The target is a TIR domain-containing protein from Ktedonobacterales.

Target sequence: MVMRPQQPLALFMSYSQKDEAFKQEFEDYLVNFQQAQLISGWAERQVQPGIDWSQVIDARLATAQIFLLFLSPSMLSSGYCSGAEFREAWQRRNAGDVHMIPISLHFVDLTGHSLGSIQHIPRGAKPVSSWPRRSEAWAAIYQDIRRVIQHYQSNH

Starting minibinder: SPAVRLKLSRLGDGYELTITHGDMVHSLPLTPEQAAEFRAAMDAADDDEAVARALRRFLRRVLGQ

Co-folded model of the target and the binder:
């Protein structure tokens, strides 16, 4: 079953730049854009670092109805999961304002971290990198995401 | 602070806005109408502070404001 392209769910995804290959695999599996041109430069803009961009890219980026967080050692080392943006997203998740879905790309030790207290996908504590065929991991992830979307739409 | 890269790419029948800041990448799918709004806002922005204000306004509208 395919989600209708016109349904306006506010989906937001965060990942480490070092995990771009996994993000690309995810998108290749979920959308048919084999012929899509990933052309950097049309509507691409770089801006100078003198501005406090953390305030521009603030906690409201994490207020989407569904927030996919791609977890890896690179994500943890980026500092995102210990920062103010994550804390705000976590508070909104606890208030029921956003569905936060951690996607485990690699094993990470979350001892003492709030993310260790919620369900990750793929289920069964098996990160994408541990699957013999990563396409099967993405299929399982897609089914779990669809289940969350359907549950959210039933209750809102 | 690290530079910010804003990128608008095709994603299936629509678009994807990608925001790179340091080691972090944030992305969200956009409808063609939302992508056109983003492009117009960026084209109208004359400097980096205008870009930042336009991006903040755009994200508020798209993400549930």
């Amino acid at each position: 079953m395919v989600m209708r392209p016109q349904q306006p769910l506010a989906l937001f995804m965060s990942y480490s730049q070092k995990d771009e290959a996994f993000k690309q695999e995810f998108e290749d599996y979920l959308v048919n854009f084999q012929q899509a041109q990933l052309i950097s430069g049309w509507a691409e803009r770089q801006v100078q670092p003198g501005i406090d961009w953390s305030q521009v890219i603030d906690a409201r980026l994490a207020t989407a109805q569904i927030f996919l967080l791609f977890l890896s050692p690179s994500m943890l080392s980026s500092g995102y999961c210990s920062g103010a943006e994550f804390r705000e997203a976590w508070q909104r998740r606890n208030a029921g304002d956003v569905h936060m879905i951690p996607i485990s790309l690699h094993f990470v030790d979350l001892t003492g971290h709030s993310l260790g207290s919620i369900q990750h996908i793929p289920r069964g504590a098996k990160p994408v990198s541990s699957w013999p065929r990563r396409s099967e991991a993405w299929a399982a992830i897609y089914q779990d995401i669809r289940r969350v979307i359907q549950h959210y739409q039933s209750n809102h | 602070s690290p530079a910010v890269r804003l990128k608008l790419s095709r994603l299936g029948d629509g678009y994807e806005l990608t925001i790179t800041h340091g080691d972090m990448v944030h992305s969200l799918p956009l409808t063609p109408e939302q992508a056109a709004e983003f492009r117009a806002a960026m084209d109208a922005a004359d400097d980096d502070e205008a870009v930042a204000r336009a991006l903040r306004r755009f994200l508020r509208r798209v993400l549930g404001q």

All structures and changes in binding described here are computed predictions, not measurements.

## Variant 1

What do R10Y and L11N do in the binder's first strand?

Result: The variant scores below the starting design, which remains the running best. Originally, L11 rests against target E27, while R10 only grazes target L38. No reliable pose emerges, so the new contacts are unknown.

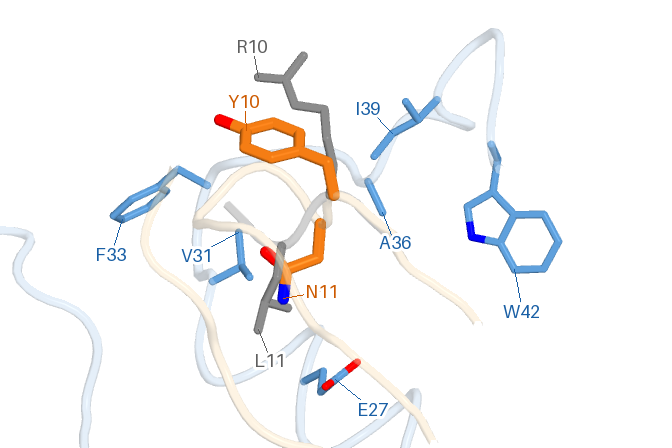
R10Y and L11N near target E27, V31 and W42, with old side chains gray, new ones orange and target residues blue. Dashes in these pictures mark polar contacts in a single prediction; a bond that most other predictions lack is treated as absent in the text.

## Variant 2

How do R5Y and L11E fare on the same strand?

Result: They score below the running best. The pose is uncertain, but tyrosine cannot keep R5's salt bridge to target E44, and glutamate at position 11 may repel target E27.

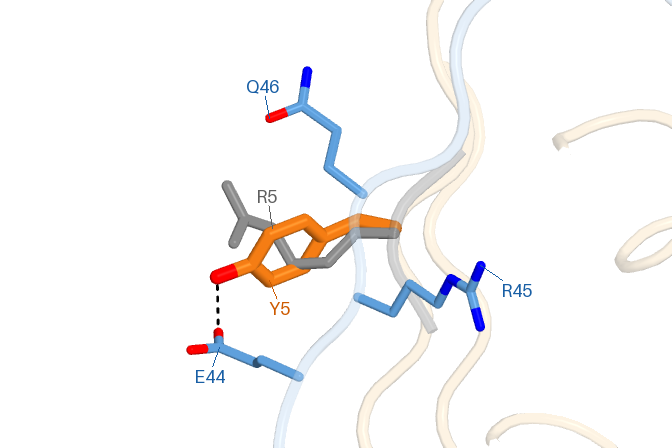
R5Y beside target E44, R45 and Q46.

## Variant 3

What about R5F, with Q65V at the binder's tail?

Result: The pair scores about level and is not kept. F5 still touches target Q46 but loses the E44 salt bridge, suggesting that bridge is dispensable. Position 65 hardly reaches the target either way.

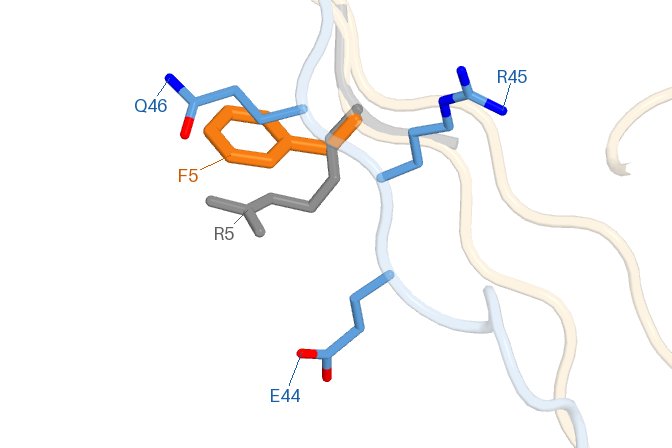
R5F beside target E44 and Q46.

## Variant 4

What happens when L11D joins I19V in the second strand?

Result: This scores below the running best. Aspartate puts a negative charge where leucine met target E27, and valine shortens a side chain that reached target I57. Either could hurt, though no dependable pose shows how.

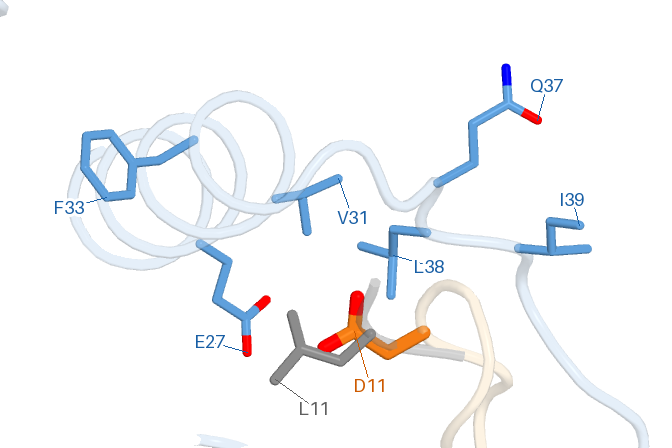
L11D near target E27, V31 and L38.

## Variant 5

How do A3R in the opening loop and A52I in the second helix compare?

Result: They score above the running best and are carried forward. A3 scarcely met the target, whereas R3 lies against target Q46 and V47 and hydrogen-bonds to Q46's backbone. I52 trades alanine's contact with target W53 for V47, P49 and I51. Both larger side chains plausibly grip this stretch more fully.

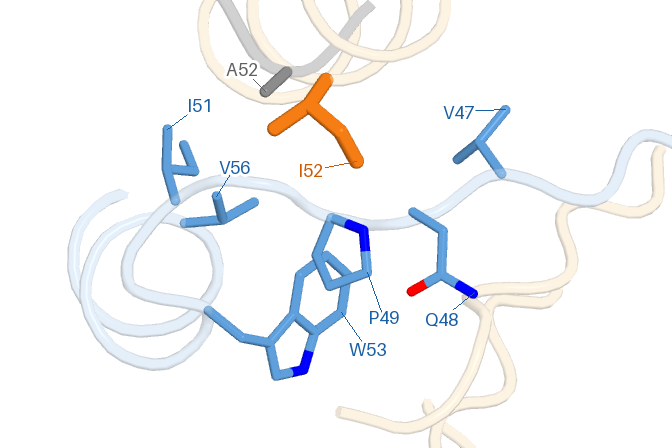
A52I among target V47, P49, I51 and W53.

## Variant 6

What comes of V25L in the third strand and R56W in the second helix?

Result: The variant scores below the running best. L25 keeps its backbone hydrogen bond to target Y15 and also reaches E20, while W56 touches target V56 as arginine did. These contacts do not explain the drop.

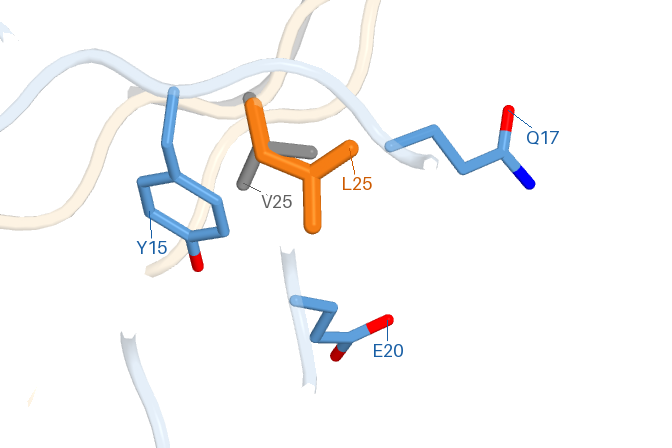
V25L beside target Y15, Q17 and E20.

## Variant 7

How does the binder take M24N in the third strand and L63E in the second helix?

Result: It scores about the same, and neither mutation is kept. N24 swaps methionine's contact with target M75 for a hydrogen bond to S78, staying against Y80. E63 settles against target A10, which leucine only brushed. Gains and losses may cancel.

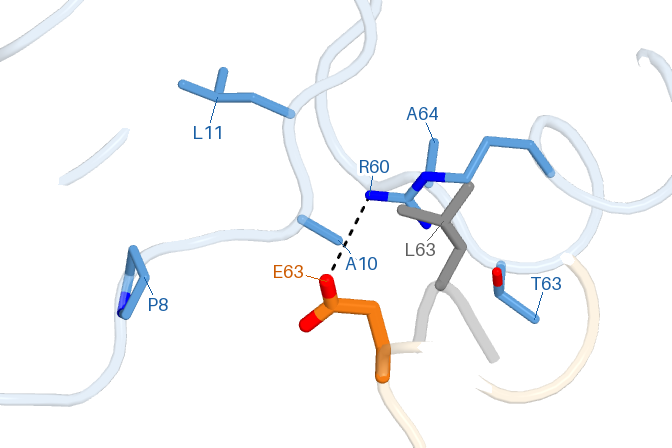
L63E near target A10, R60 and A64.

## Variant 8

What if V4I in the first strand accompanies R56E?

Result: Together they score below the running best. I4 retains valine's backbone bond to target V47 and its contacts with P49 and W53, and E56 still meets target V56. The contacts leave the cause unclear.

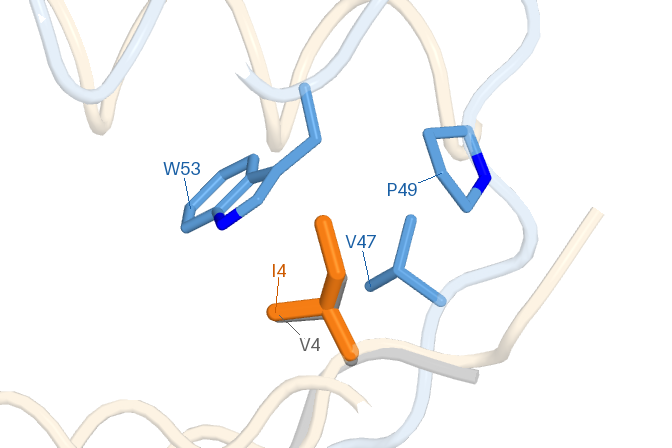
V4I beside target V47, P49 and W53.

## Variant 9

What follows from L8R in the first strand and R39L in the first helix?

Result: The pair scores far below the running best. L8 lay against target W42 and paired with A43's backbone. Now the binder shifts: R8 meets target A36, L39 touches target I39 as well as W42, and binder V4 loses its backbone bond to target V47. A charge probably suits leucine's aromatic neighbourhood poorly.

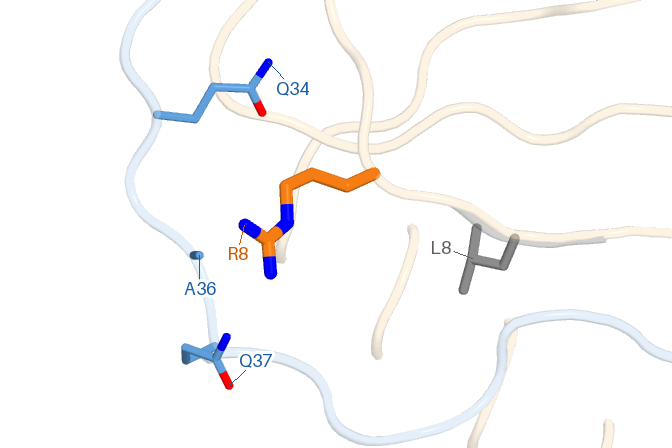
L8R near target Q34, A36 and Q37, with the old binder overlaid on the new pose.

## Variant 10

How does L11D fare alongside E16R in the second strand?

Result: It scores far below the running best, with no trustworthy pose. The mutations remove a leucine touching target E27 and V31 and a glutamate salt-bridged to target K23. Both new charges could face repulsion there.

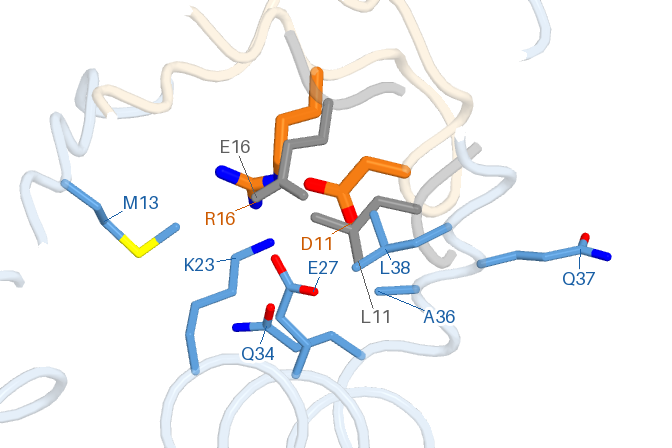
L11D and E16R near target M13, K23 and E27.

## Variant 11

What do L6I in the first strand and A44D in the first helix change?

Result: The variant scores about level and is set aside. I6 preserves the backbone hydrogen bond to target R45, and position 44 has no consistent target contact before or after.

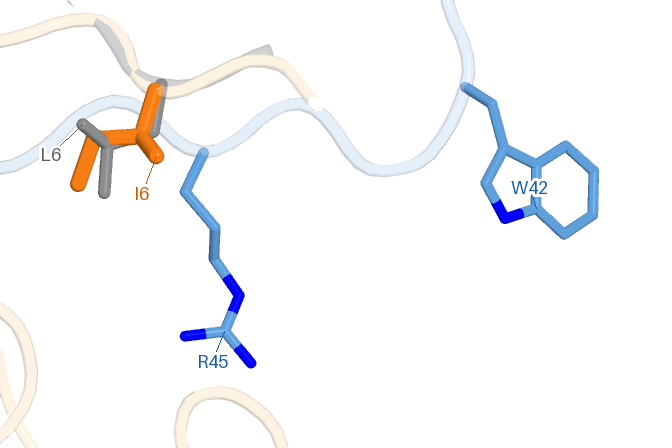
L6I beside target W42 and R45.

## Variant 12

What about E16Y, with V51T in the second helix?

Result: This scores above the running best, and both mutations stay. Y16 rests on target M13, giving up the K23 salt bridge but also removing a negative charge near target E27. T51 hydrogen-bonds to target R45, where valine simply leaned on R45 and V47. Binder L8 also gains a backbone bond to target G41. Any of these could contribute.

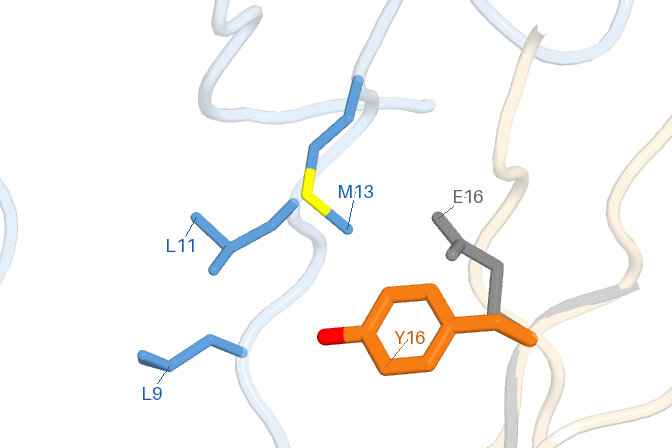
E16Y near target L9, L11 and M13, with the old binder overlaid on the new pose.

## Variant 13

How do D23L in a loop and H26L in the adjoining third strand compare?

Result: They score far below the running best and yield no reliable pose. D23 paired with the backbone of target Q17, while H26 hydrogen-bonded to target S14 and touched I57 and Y80. Leucine's side chain cannot form hydrogen bonds, which may matter at position 26.

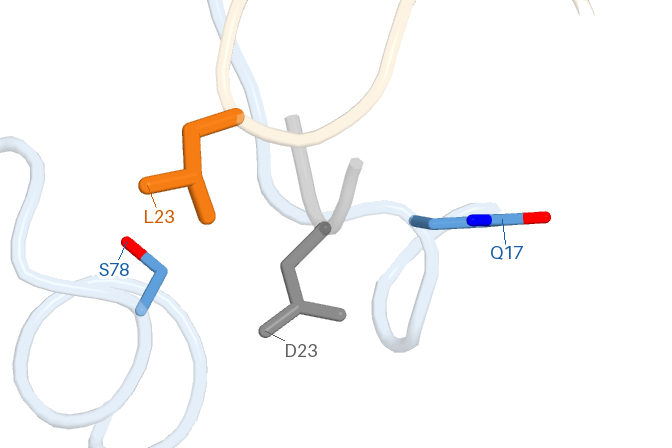
D23L near target Q17 and S78, with the variant overlaid on the earlier pose.

## Variant 14

What happens with K7Q in the first strand and M24W in the third?

Result: The variant scores far below the running best. K7 hydrogen-bonded to target S40, and M24 nestled among target Y15, M75 and Y80. Tryptophan may be too bulky where asparagine was tolerated, but the pose is too uncertain to tell.

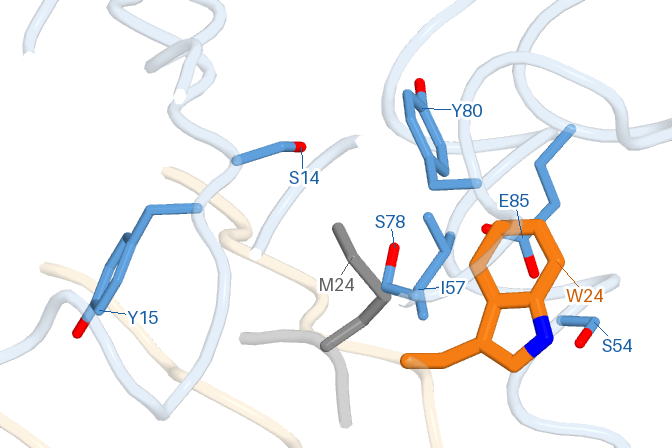
M24W near target Y15, S78 and Y80, with the variant overlaid on the earlier pose.

## Variant 15

What do L8P and the nearby loop mutation D13E do?

Result: They score far below the running best. L8 made backbone bonds to target G41 and A43, whereas P8 meets target L38 in a shifted pose. Proline lacks a backbone NH and probably disrupts the strand pairing. Position 13 remains peripheral.

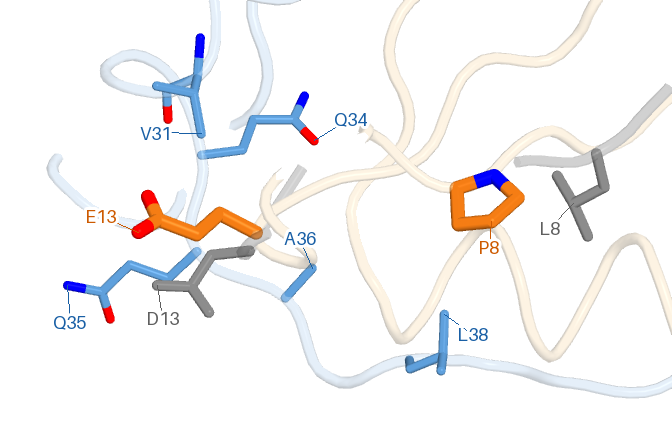
L8P and D13E near target A36 and L38, with the old binder overlaid on the new pose.

## Variant 16

How about L6E in the first strand with P29L in the third?

Result: This pair scores far below the running best. E6 forms a salt bridge with target R45 but loses leucine's backbone bond there and its contacts with V47 and W53. L29 loses proline's snug fit against target A10 and L11 and its backbone bond to R60. The salt bridge seems poor compensation.

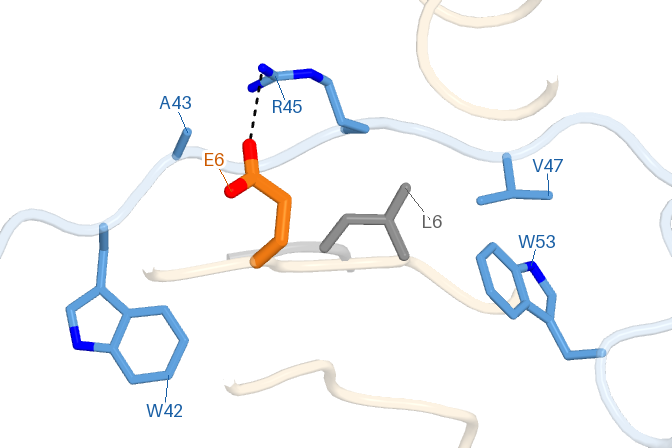
L6E beside target R45, V47 and W53.

## Variant 17

What comes of combining L11E with D13M?

Result: The combination scores far below the running best and cannot be placed reliably. In the running best, binder L11 sits against target L30 and L38, a greasy patch likely to disfavor glutamate. D13 only skims target P8.

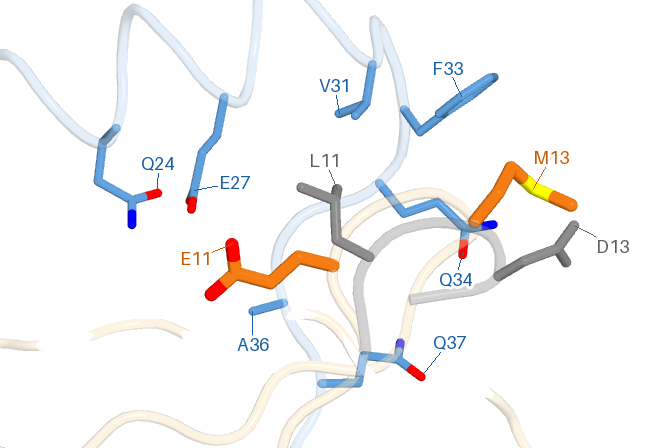
L11E and D13M near target E27, V31 and A36.

## Variant 18

What do L28I in the third strand and I52L in the second helix change?

Result: The variant scores above the running best and replaces it. I28 keeps the contacts with target F12 and R60, while L52 moves from target V47 to Q48, G50 and I51. Only side-chain branching changes, so better shape matching is a plausible reason.

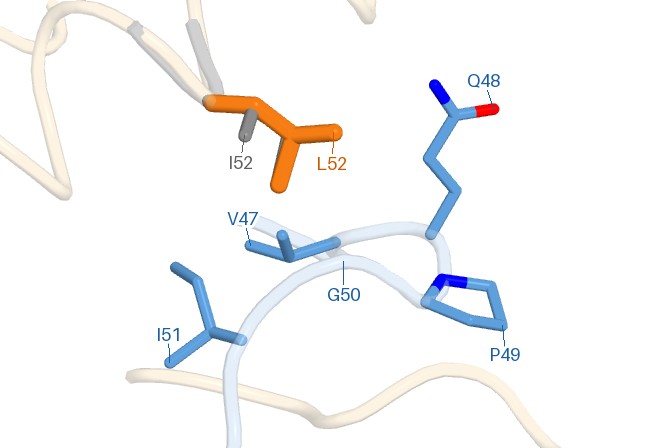
I52L beside target V47, Q48, G50 and I51.

## Variant 19

How do L11F and R56Q fare together?

Result: They score far below the running best. F11 keeps target L30 and L38 and adds V31. Q56 still touches target I51 but loses arginine's hydrogen bond to the G50 backbone. That loss or phenylalanine's bulk could be responsible.

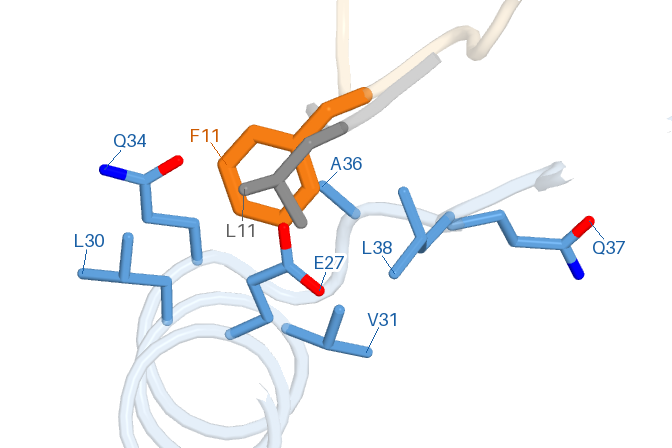
L11F among target L30, V31 and L38.

## What this target wants

The best design overall comes from variant 18. It carries A3R, E16Y, L28I, V51T and A52L relative to the start, scores far above it, and has a confidently predicted interface.

Final sequence: SPRVRLKLSRLGDGYYLTITHGDMVHSIPLTPEQAAEFRAAMDAADDDEATLRALRRFLRRVLGQ

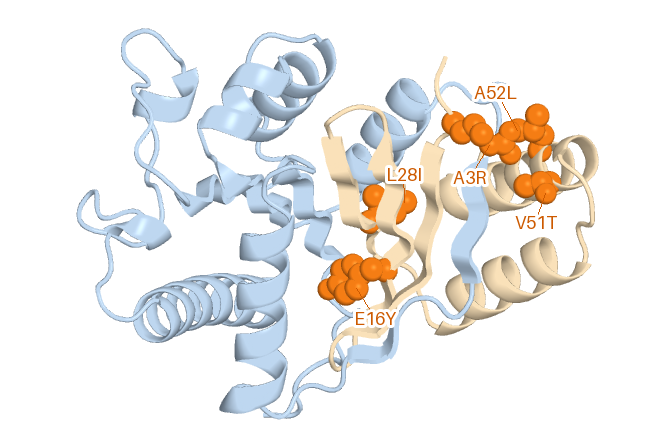
The final complex, with the target pale blue, the binder pale orange and side chains that differ from the start as orange spheres.

The predictions favor a binder that pairs backbones along two stretches. Binder V4, L6, L8, R10 and G12 follow the target from V47 to Q37, while binder D23, V25 and S27 pair with target Q17, Y15 and M13.

Around that frame, they favor hydrophobic side chains: L6 against target V47 and W53, L8 against W42, L11 against L30 and L38, Y16 against M13, I28 and P29 against F12, and L52 against I51. The favored polar residues have hydrogen-bond partners: R3 with target Q46, H26 with S14, T51 with R45, and R56 with G50.

Mutations come in pairs throughout, so individual effects remain inferences. Still, every variant replacing binder L11 or R56 scores below its running best. The predictions also argue against charge at binder positions 6 and 8, proline at 8, tryptophan at 24 and leucine at 26. They favor adjusting side-chain shape and polarity while keeping the backbone pairing intact.